User: The target is Sigma-70 region 2 from Sphingobacterium nematocida: MIVKTNMPTTIDTYWDKFLNGDKFAFEQIYRSLVPQLYEYGMRHYKDETLVRDAIQDVFVKFWESRAKLKNITSPKHYLLVAMKKRP

The starting antibody Fv, numbered sequentially along each chain: VH: QVQLQESGPGLVKPSETLSLTCTVSGGSIGFYYLSWIRQPPGKGLEWIGYIFFSAIIAYNPSLKSRVTISVDTAKNQFSLNLNSVTAADTAVYYCARSSIDGGIPPFPASDGPVWGQGTPVTVSS VL: DIVMTQSPLSLPVTPGEPASMSCRSSQSLQYDDDYTLLDWYLQKPGQSPQLLIYLASNRASGVSDRFSGSGSGTNFTLKISRVEAEDVGVYYCMQNYKNPSTFGPGTKVDIK

Here is the predicted structure of the unmutated complex.
Amino acid sequence: MIVKTNMPTTIDTYWDKFLNGDKFAFEQIYRSLVPQLYEYGMRHYKDETLVRDAIQDVFVKFWESRAKLKNITSPKHYLLVAMKKRP
Amino acid sequence: QVQLQESGPGLVKPSETLSLTCTVSGGSIGFYYLSWIRQPPGKGLEWIGYIFFSAIIAYNPSLKSRVTISVDTAKNQFSLNLNSVTAADTAVYYCARSSIDGGIPPFPASDGPVWGQGTPVTVSS
Amino acid sequence: DIVMTQSPLSLPVTPGEPASMSCRSSQSLQYDDDYTLLDWYLQKPGQSPQLLIYLASNRASGVSDRFSGSGSGTNFTLKISRVEAEDVGVYYCMQNYKNPSTFGPGTKVDIK
Repeated sequence: MIVKTNMPTTIDTYWDKFLNGDKFAFEQIYRSLVPQLYEYGMRHYKDETLVRDAIQDVFVKFWESRAKLKNITSPKHYLLVAMKKRP
Repeated sequence: QVQLQESGPGLVKPSETLSLTCTVSGGSIGFYYLSWIRQPPGKGLEWIGYIFFSAIIAYNPSLKSRVTISVDTAKNQFSLNLNSVTAADTAVYYCARSSIDGGIPPFPASDGPVWGQGTPVTVSS
Repeated sequence: DIVMTQSPLSLPVTPGEPASMSCRSSQSLQYDDDYTLLDWYLQKPGQSPQLLIYLASNRASGVSDRFSGSGSGTNFTLKISRVEAEDVGVYYCMQNYKNPSTFGPGTKVDIK
């Protein structure tokens, strides 16, 4: 069956645990989102090293800010916006 | 090709601080769990703690009041400080770098765990 | 902390024969229907530990298909289908369910 990454389903599954500091939940969210962030980053930075650094930076901030994120509607869009705001 | 090497004193006096550094060569320390593990003579393995993304830290509760793990990204190194050591802290100390399970493109799946050789530390007067 | 236990603590083996060892956790390591957060490591004599099995049943890269892991909940098994001399060492299970990770006491595998 052809299924594009179903990021809302994975994120919905692990979201509450992620907010509470669950490492495995964070890892699953990270795994589900990295391919799309990588595609976005390569289109805009055109440098794999910069893209890897950008992805790392946004996910570290995502983890650190998790207490403030309980009401966001789309973690994917949040991280894409964070990628765009990087210098 | 990635190599980890522990460095630090092999002998530490009781009540002093044990300080070890792990140098990573041939690879990066970003996006990896950076761990310290120890093994007392003739005994099993004990996780001391890890640091991930240079910010996400967990320590073994039995050591938490005495342990600090830190990262120096400029030197591609991470370190262990263990305060107020006693003879019970005598062990071989390992550093390790491990990936998030399974790897994710573009990050290589073949970046499995890499351990240092281990460095023996004796706490003795 | 989650307490991990292993049996037997010493396992004499004969090359060419199968071997089996157990690991038990003080609480369930079942994260969900798909994931069981248990790993197996082998420490060969004089060497650093190496990962054999992750998530209870997945072989790490480069690990022989003679090794298989199984189990869920609180009970786990590592099997070697045909023991070889290079399999000698101490086998540790480790849980990744709660921080910090904890190891079992190890099963020492020796040639008879």

All structures and binding outcomes here are computed predictions, not measurements.

The first change is light Tyr35→Asn. The tyrosine rests against target Phe24 and Gln28. Which way does predicted binding move?

Expert: Upward: it improves, and this variant becomes the working design. Asn35 keeps the Phe24 contact and hydrogen-bonds to target Tyr14. A short amide seems to suit this spot, where aromatic and polar groups meet.

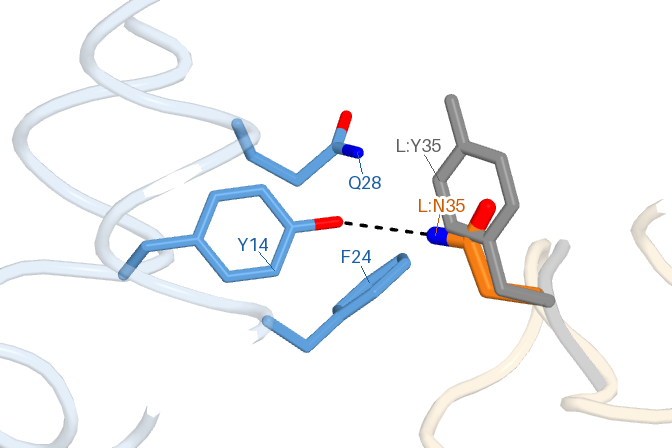
Light Tyr35→Asn near target Tyr14, Phe24 and Gln28, with the old side chain gray, the new one orange and target residues blue. Here and below, any dashes link polar atoms that lie close in one sampled model; only those that persist from model to model count as bonds in the text.

User: Heavy Gly30→Arg replaces a residue with no steady target contact. How would you characterise the outcome?

Expert: Predicted binding is essentially unchanged, so glycine stays. The arginine forms a salt bridge with target Asp57, but the cost of desolvating and ordering a long side chain may cancel the gain.

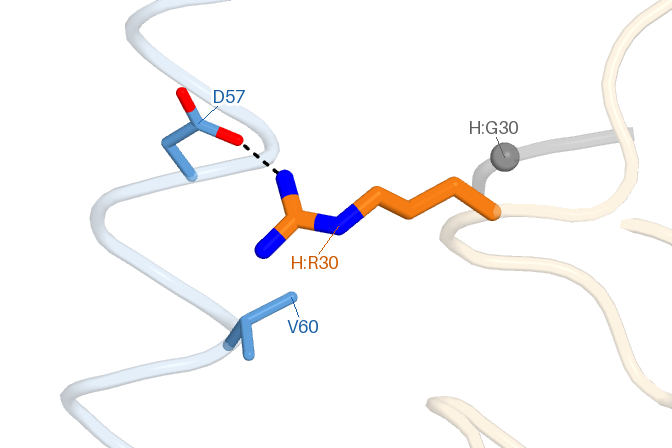
Heavy Gly30→Arg with target Asp57 and Val60.

User: Heavy Ile104 only grazes target Arg31. Does Ile104→Pro make the binder less effective?

Expert: No, it is predicted to bind more effectively, and the change is kept. The Pro104 backbone hydrogen-bonds to Arg31, while heavy Ser99, Pro106 and Pro108 gain contacts with target Arg31, Val34 and Arg52, respectively. Proline probably steadies CDR-H3 in a shape that fits.

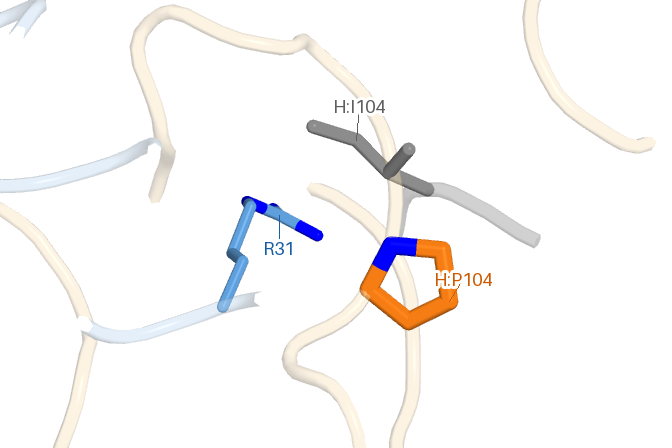
Heavy Ile104→Pro beside target Arg31.

User: Heavy Phe53 lies against target Tyr30, Gln56, Phe59 and Val60, with a backbone hydrogen bond to Gln56. Which direction does Phe53→Leu take binding?

Expert: Upward in the prediction, so leucine joins the working design. It trades Tyr30 for target Phe26 and keeps the other contacts, while heavy Phe31 now reaches Phe59. The smaller hydrophobe may let both side chains settle into this patch.

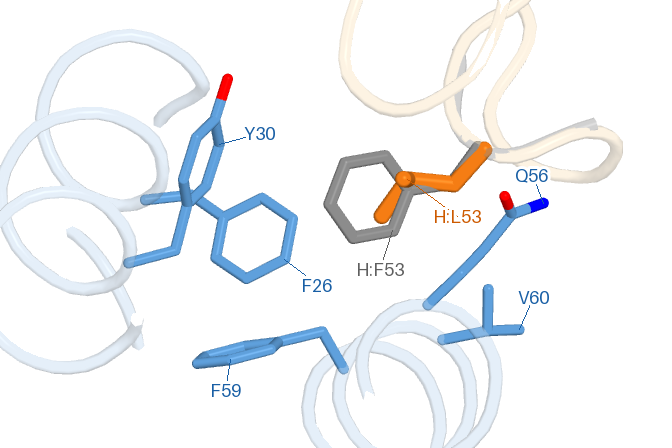
Heavy Phe53→Leu among target Phe26, Tyr30, Gln56, Phe59 and Val60.

User: Heavy Gly30 now brushes target Gln56. What is the outcome of Gly30→Arg in this setting?

Expert: Predicted binding is severely impaired, and the change is dropped. The Asp57 salt bridge forms again, but neighbours rearrange: heavy Phe31 loses target Ile55, and heavy Phe52 leaves target Phe26 and Tyr30 for Lys23. The charge pair apparently cannot repay the disturbed packing.

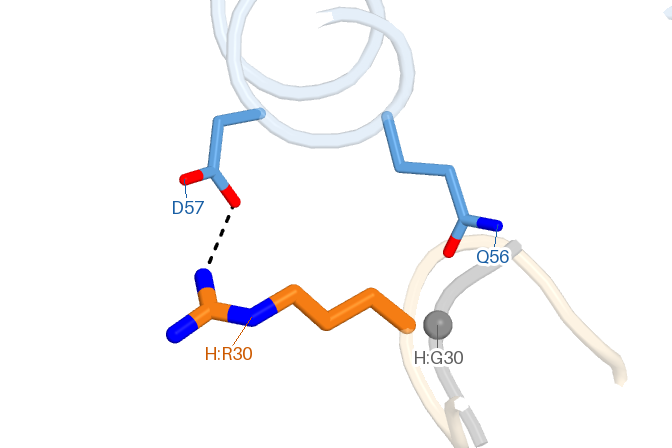
Heavy Gly30→Arg near target Gln56 and Asp57, with the old binder laid onto the new pose.

User: Next come heavy Tyr33→Asp and Phe52→Tyr. Tyr33 skims target Lys23, Glu27 and Tyr30, while Phe52 sits against Phe26 and Tyr30. Is this variant less effective?

Expert: Yes, far less by prediction, so neither is kept. Asp33 pairs with Lys23 but lies near the like-charged Glu27, Tyr52 exchanges Tyr30 for Lys23, and the pose shifts. Repulsion or the lost aromatic contact could be responsible.

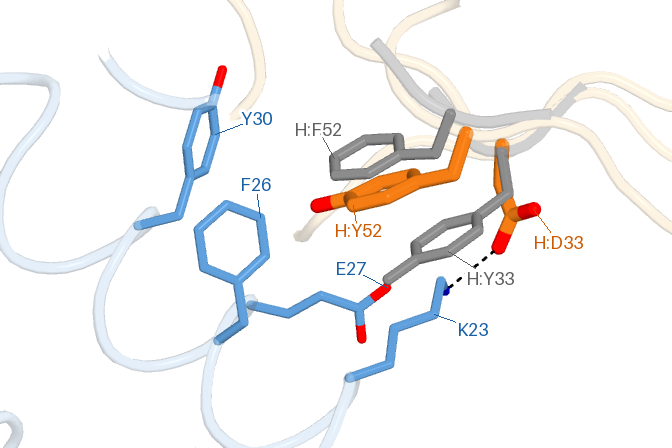
Heavy Tyr33→Asp and Phe52→Tyr with target Lys23, Phe26, Glu27 and Tyr30.

User: Consider light Tyr31→His with Leu37→Val. Tyr31 contacts target Tyr14, Lys17, Asp22 and Phe24, hydrogen-bonding to Asp22, and Leu37 touches Phe24. Which way does binding go?

Expert: Upward: modelled binding improves, and both changes carry forward. His31 keeps those contacts and adds a backbone hydrogen bond to Lys17, Val37 still meets Phe24, and light Asn96 gains a backbone bond to target Lys23. Smaller side chains may let the light chain sit closer, though neither change can be credited alone.

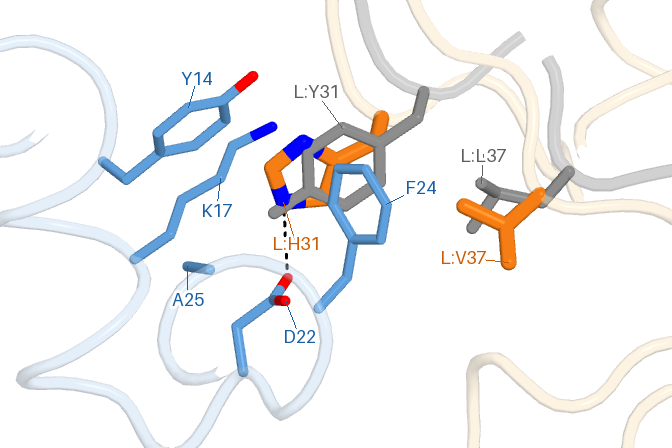
Light Tyr31→His and Leu37→Val with target Tyr14, Lys17, Asp22, Phe24 and Ala25.

User: Heavy Ser99 has only slight contact with target Glu27 and Arg31. How does Ser99→Asn fare?

Expert: Predicted binding is greatly impaired, so serine stays. Asn99 finds no steady partner, and heavy Asp101 and Gly103 lose their backbone bonds to Glu27 and Arg31, respectively. The larger side chain may distort the loop.

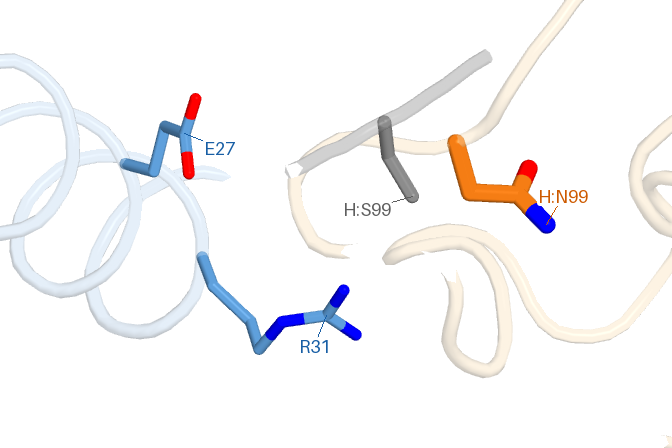
Heavy Ser99→Asn near target Glu27 and Arg31.

User: Light Asn96 hydrogen-bonds to target Lys23 through its backbone. Does Asn96→Met weaken the binder?

Expert: No, it is predicted to be about equally effective, and asparagine remains. The bond survives, as suits a backbone contact. Small packing gains elsewhere may offset the hydrogen bonds that light Asp32 and Asn35 lose with target Tyr14.

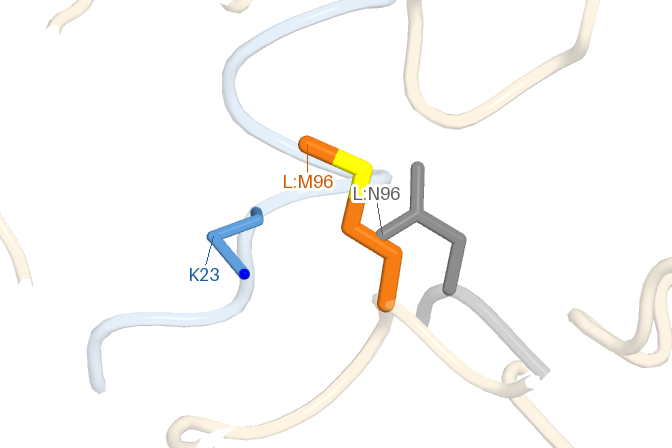
Light Asn96→Met beside target Lys23.

User: What direction does binding take with heavy Gly30→Arg plus Tyr33→Phe? The glycine grazes target Gln56, and the tyrosine skims Lys23, Glu27 and Tyr30.

Expert: Downward: predicted binding deteriorates, and both are discarded. Arg30 lies against target Arg52 and pairs with Asp53, while Phe33 only brushes Glu27. Heavy Phe107 loses target Ile55, and light Asn96 loses its Lys23 bond. Either change could be the cause.

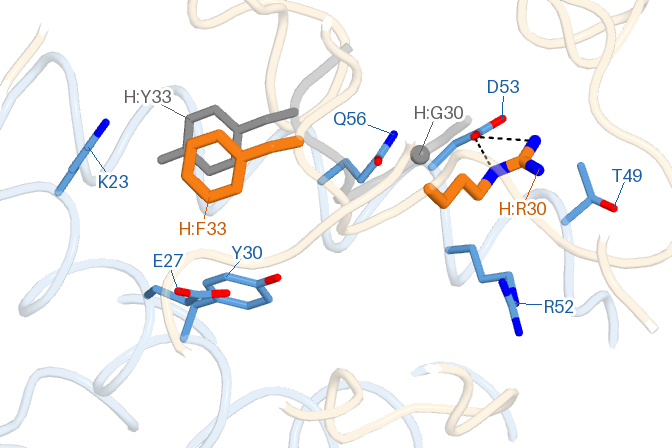
Heavy Gly30→Arg and Tyr33→Phe with target Lys23, Glu27, Tyr30, Arg52, Asp53 and Gln56.

User: Now heavy Gly30→Arg, beside target Gln56, accompanies heavy Ile100→Thr. The isoleucine nestles against target Lys23, Phe24 and Glu27, with a backbone bond to Glu27. What is the outcome?

Expert: Computed binding is heavily impaired, and neither is adopted. Arg30 again pairs with Asp53. Thr100 adds a hydrogen bond to Glu27 but gives up packing on Phe24 and Glu27. Lost hydrophobic contact may matter, although the arginine confounds the comparison.

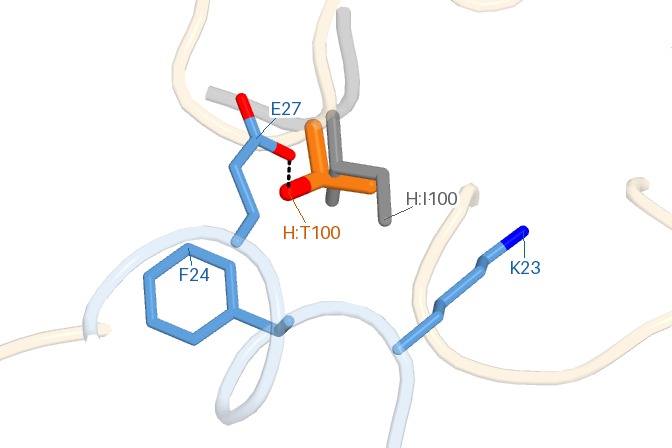
Heavy Ile100→Thr with target Lys23, Phe24 and Glu27.

User: Do heavy Gly30→Arg and light Ser101→Asp make the binder less effective? The old residues lightly touch target Gln56 and Lys23, respectively.

Expert: Yes, much less in the prediction, so the working design stands. Arg30 forms a salt bridge with target Asp53, and light Asp101 with Lys23. However, heavy Asp101 and Gly103 lose contacts with target Arg31, which may outweigh the new charge pairs.

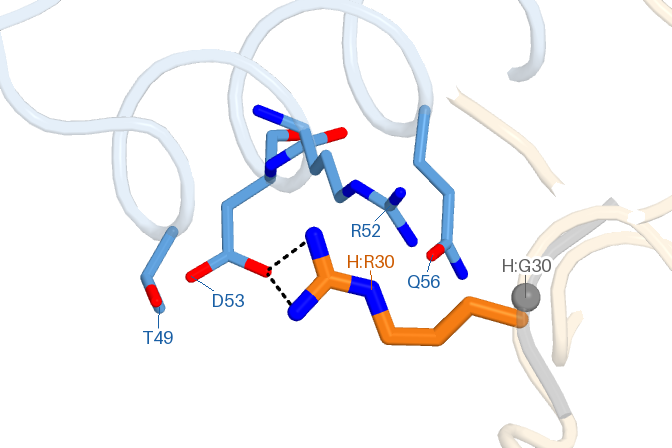
Heavy Gly30→Arg near target Thr49, Arg52, Asp53 and Gln56.

User: Take heavy Tyr33→Leu with Ser54→Gln. Tyr33 skims target Lys23, Glu27 and Tyr30, and Ser54 hydrogen-bonds to Gln56. Which way does binding move?

Expert: Downward: it is predicted to deteriorate, and both are left behind. Gln54 keeps the bond and adds packing on Gln56, while Leu33 has no steady contact. Losing the tyrosine is a plausible cause, but this pair cannot establish it.

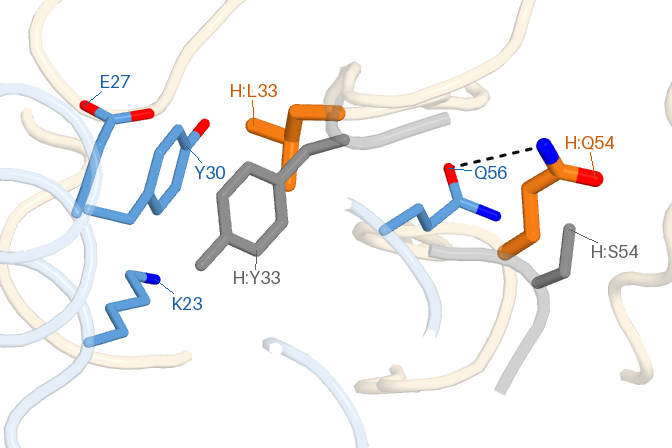
Heavy Tyr33→Leu and Ser54→Gln with target Lys23, Glu27, Tyr30 and Gln56.

User: How would you characterise heavy Tyr33→His alone, starting from those same light contacts?

Expert: Predicted binding is severely impaired, so tyrosine stays. His33 rests on target Glu27, but the pose shifts, and heavy Ile100 loses target Lys23, Phe24 and its backbone bond to Glu27. Tyr33 may help position CDR-H3 despite touching little itself.

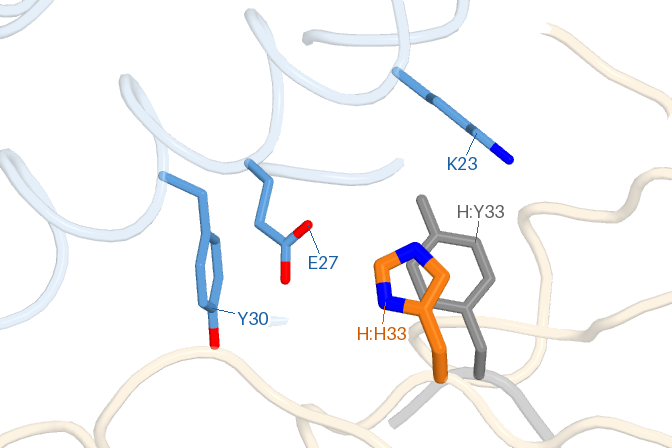
Heavy Tyr33→His near target Lys23, Glu27 and Tyr30.

User: Heavy Tyr50 grazes target Lys23, and light Tyr97 grazes Asp22 and Lys23. Is a variant with heavy Tyr50→Leu and light Tyr97→Phe less effective?

Expert: Yes, it is predicted to be far less effective and is set aside. Its position on the target is too uncertain for contacts to explain why.

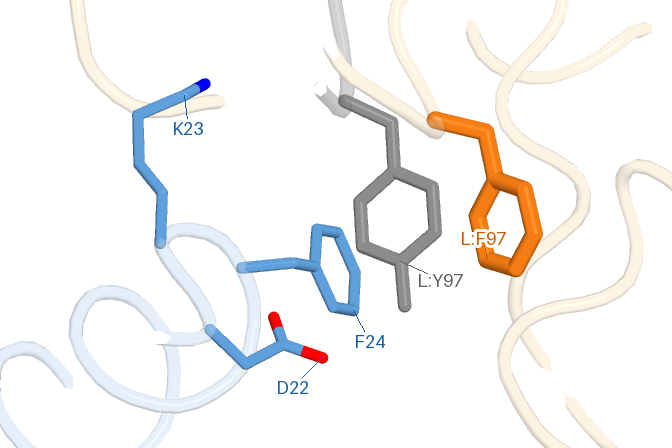
Light Tyr97→Phe with target Asp22, Lys23 and Phe24.

User: Next are heavy Asp101→Arg and Pro105→Tyr. Asp101 packs and forms a salt bridge with target Arg31, and its backbone bonds to the like-charged Glu27. Pro105 brushes Arg31. What is the direction?

Expert: Steeply downward in the model, so neither is kept. Arg101 pairs with Glu27 and makes a backbone bond to Arg31, while Tyr105 has no steady contact. Heavy Ile100 loses target Lys23, Phe24 and its Glu27 bond, suggesting that the changes reseat the loop unfavourably.

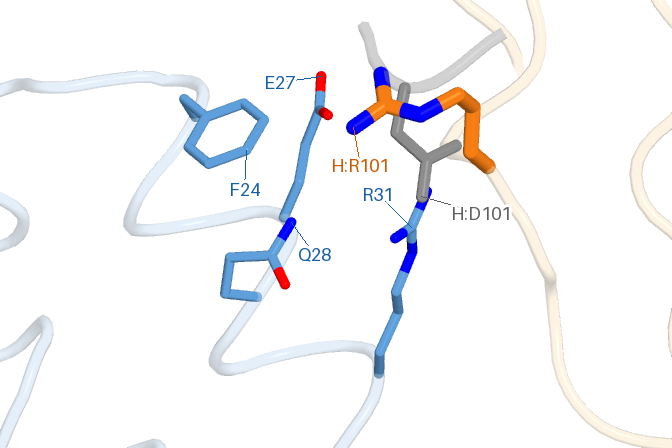
Heavy Asp101→Arg with target Phe24, Glu27, Gln28 and Arg31, the old binder laid onto the new pose.

User: What is the outcome of heavy Tyr50→Phe with light Tyr97→Ile? Both tyrosines graze target Lys23, and Tyr97 also Asp22.

Expert: Predicted binding is greatly impaired, and both tyrosines stay. Phe50 packs against Lys23 and Ile97 makes no steady contact, while heavy Asp101 and Gly103 lose their backbone bonds to target Glu27 and Arg31. One or both tyrosines may support the neighbouring loops.

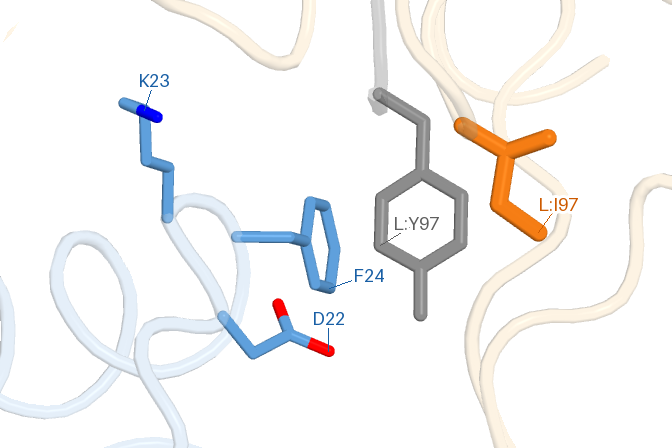
Light Tyr97→Ile near target Asp22, Lys23 and Phe24.

User: Heavy Phe31 lies against target Tyr30, Ile55, Gln56 and Phe59. Does Phe31→Pro make the binder less effective?

Expert: Yes, far less by prediction, so phenylalanine stays. Proline retains only Tyr30, and heavy Leu53 loses its backbone bond to Gln56. The small ring probably cannot fill this hydrophobic patch and may also bend the loop.

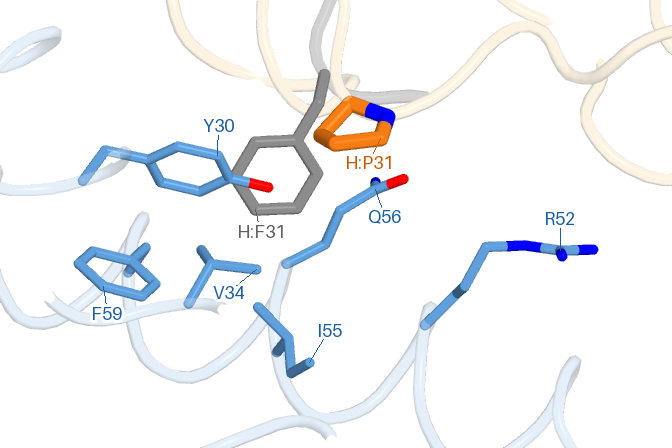
Heavy Phe31→Pro with target Tyr30, Val34, Arg52, Ile55, Gln56 and Phe59.

User: Which design is best overall, and what does this target want?

Expert: The best combines heavy Phe53→Leu and Ile104→Pro with light Tyr31→His, Tyr35→Asn and Leu37→Val. It is predicted to bind far better than the start, with a confidently modelled interface: VH: QVQLQESGPGLVKPSETLSLTCTVSGGSIGFYYLSWIRQPPGKGLEWIGYIFLSAIIAYNPSLKSRVTISVDTAKNQFSLNLNSVTAADTAVYYCARSSIDGGPPPFPASDGPVWGQGTPVTVSS VL: DIVMTQSPLSLPVTPGEPASMSCRSSQSLQHDDDNTVLDWYLQKPGQSPQLLIYLASNRASGVSDRFSGSGSGTNFTLKISRVEAEDVGVYYCMQNYKNPSTFGPGTKVDIK

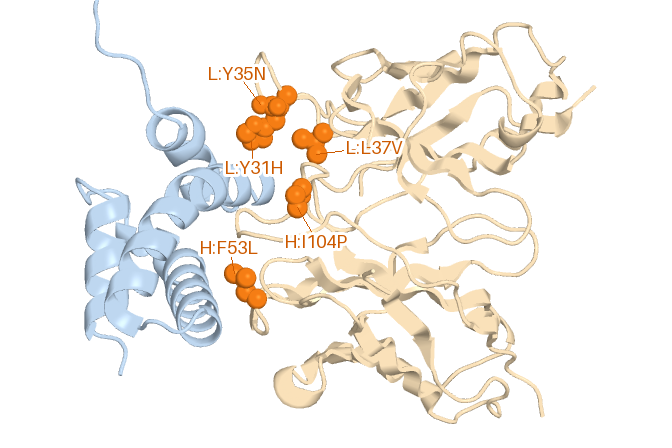
The final complex, with the target pale blue, the binder pale orange and changed side chains as orange spheres.

The predictions favor hydrophobic cover for the target's Phe26, Tyr30, Ile55, Phe59, Val60 and Trp63, supplied by heavy Phe31, Phe52, Leu53 and Ile56. Position 31 appears to need bulk, whereas 53 prefers leucine to phenylalanine.

In CDR-H3, they favor a small Ser99, hydrophobic Ile100, acidic Asp101 and rigid Pro104, preserving backbone bonds to target Glu27 and Arg31, with Phe107 against target Val34, Tyr38, Arg52 and Ile55. Around target Tyr14, Asp22 and Phe24, they favor compact light-chain residues: polar His31 and Asn35, and hydrophobic Val37.

They argue against arginine at heavy 30, against replacing heavy Tyr33, and against replacing heavy Tyr50 and light Tyr97 together, however slight their contacts. Above all, they disfavor gaining a salt bridge at the expense of existing packing and backbone hydrogen bonds.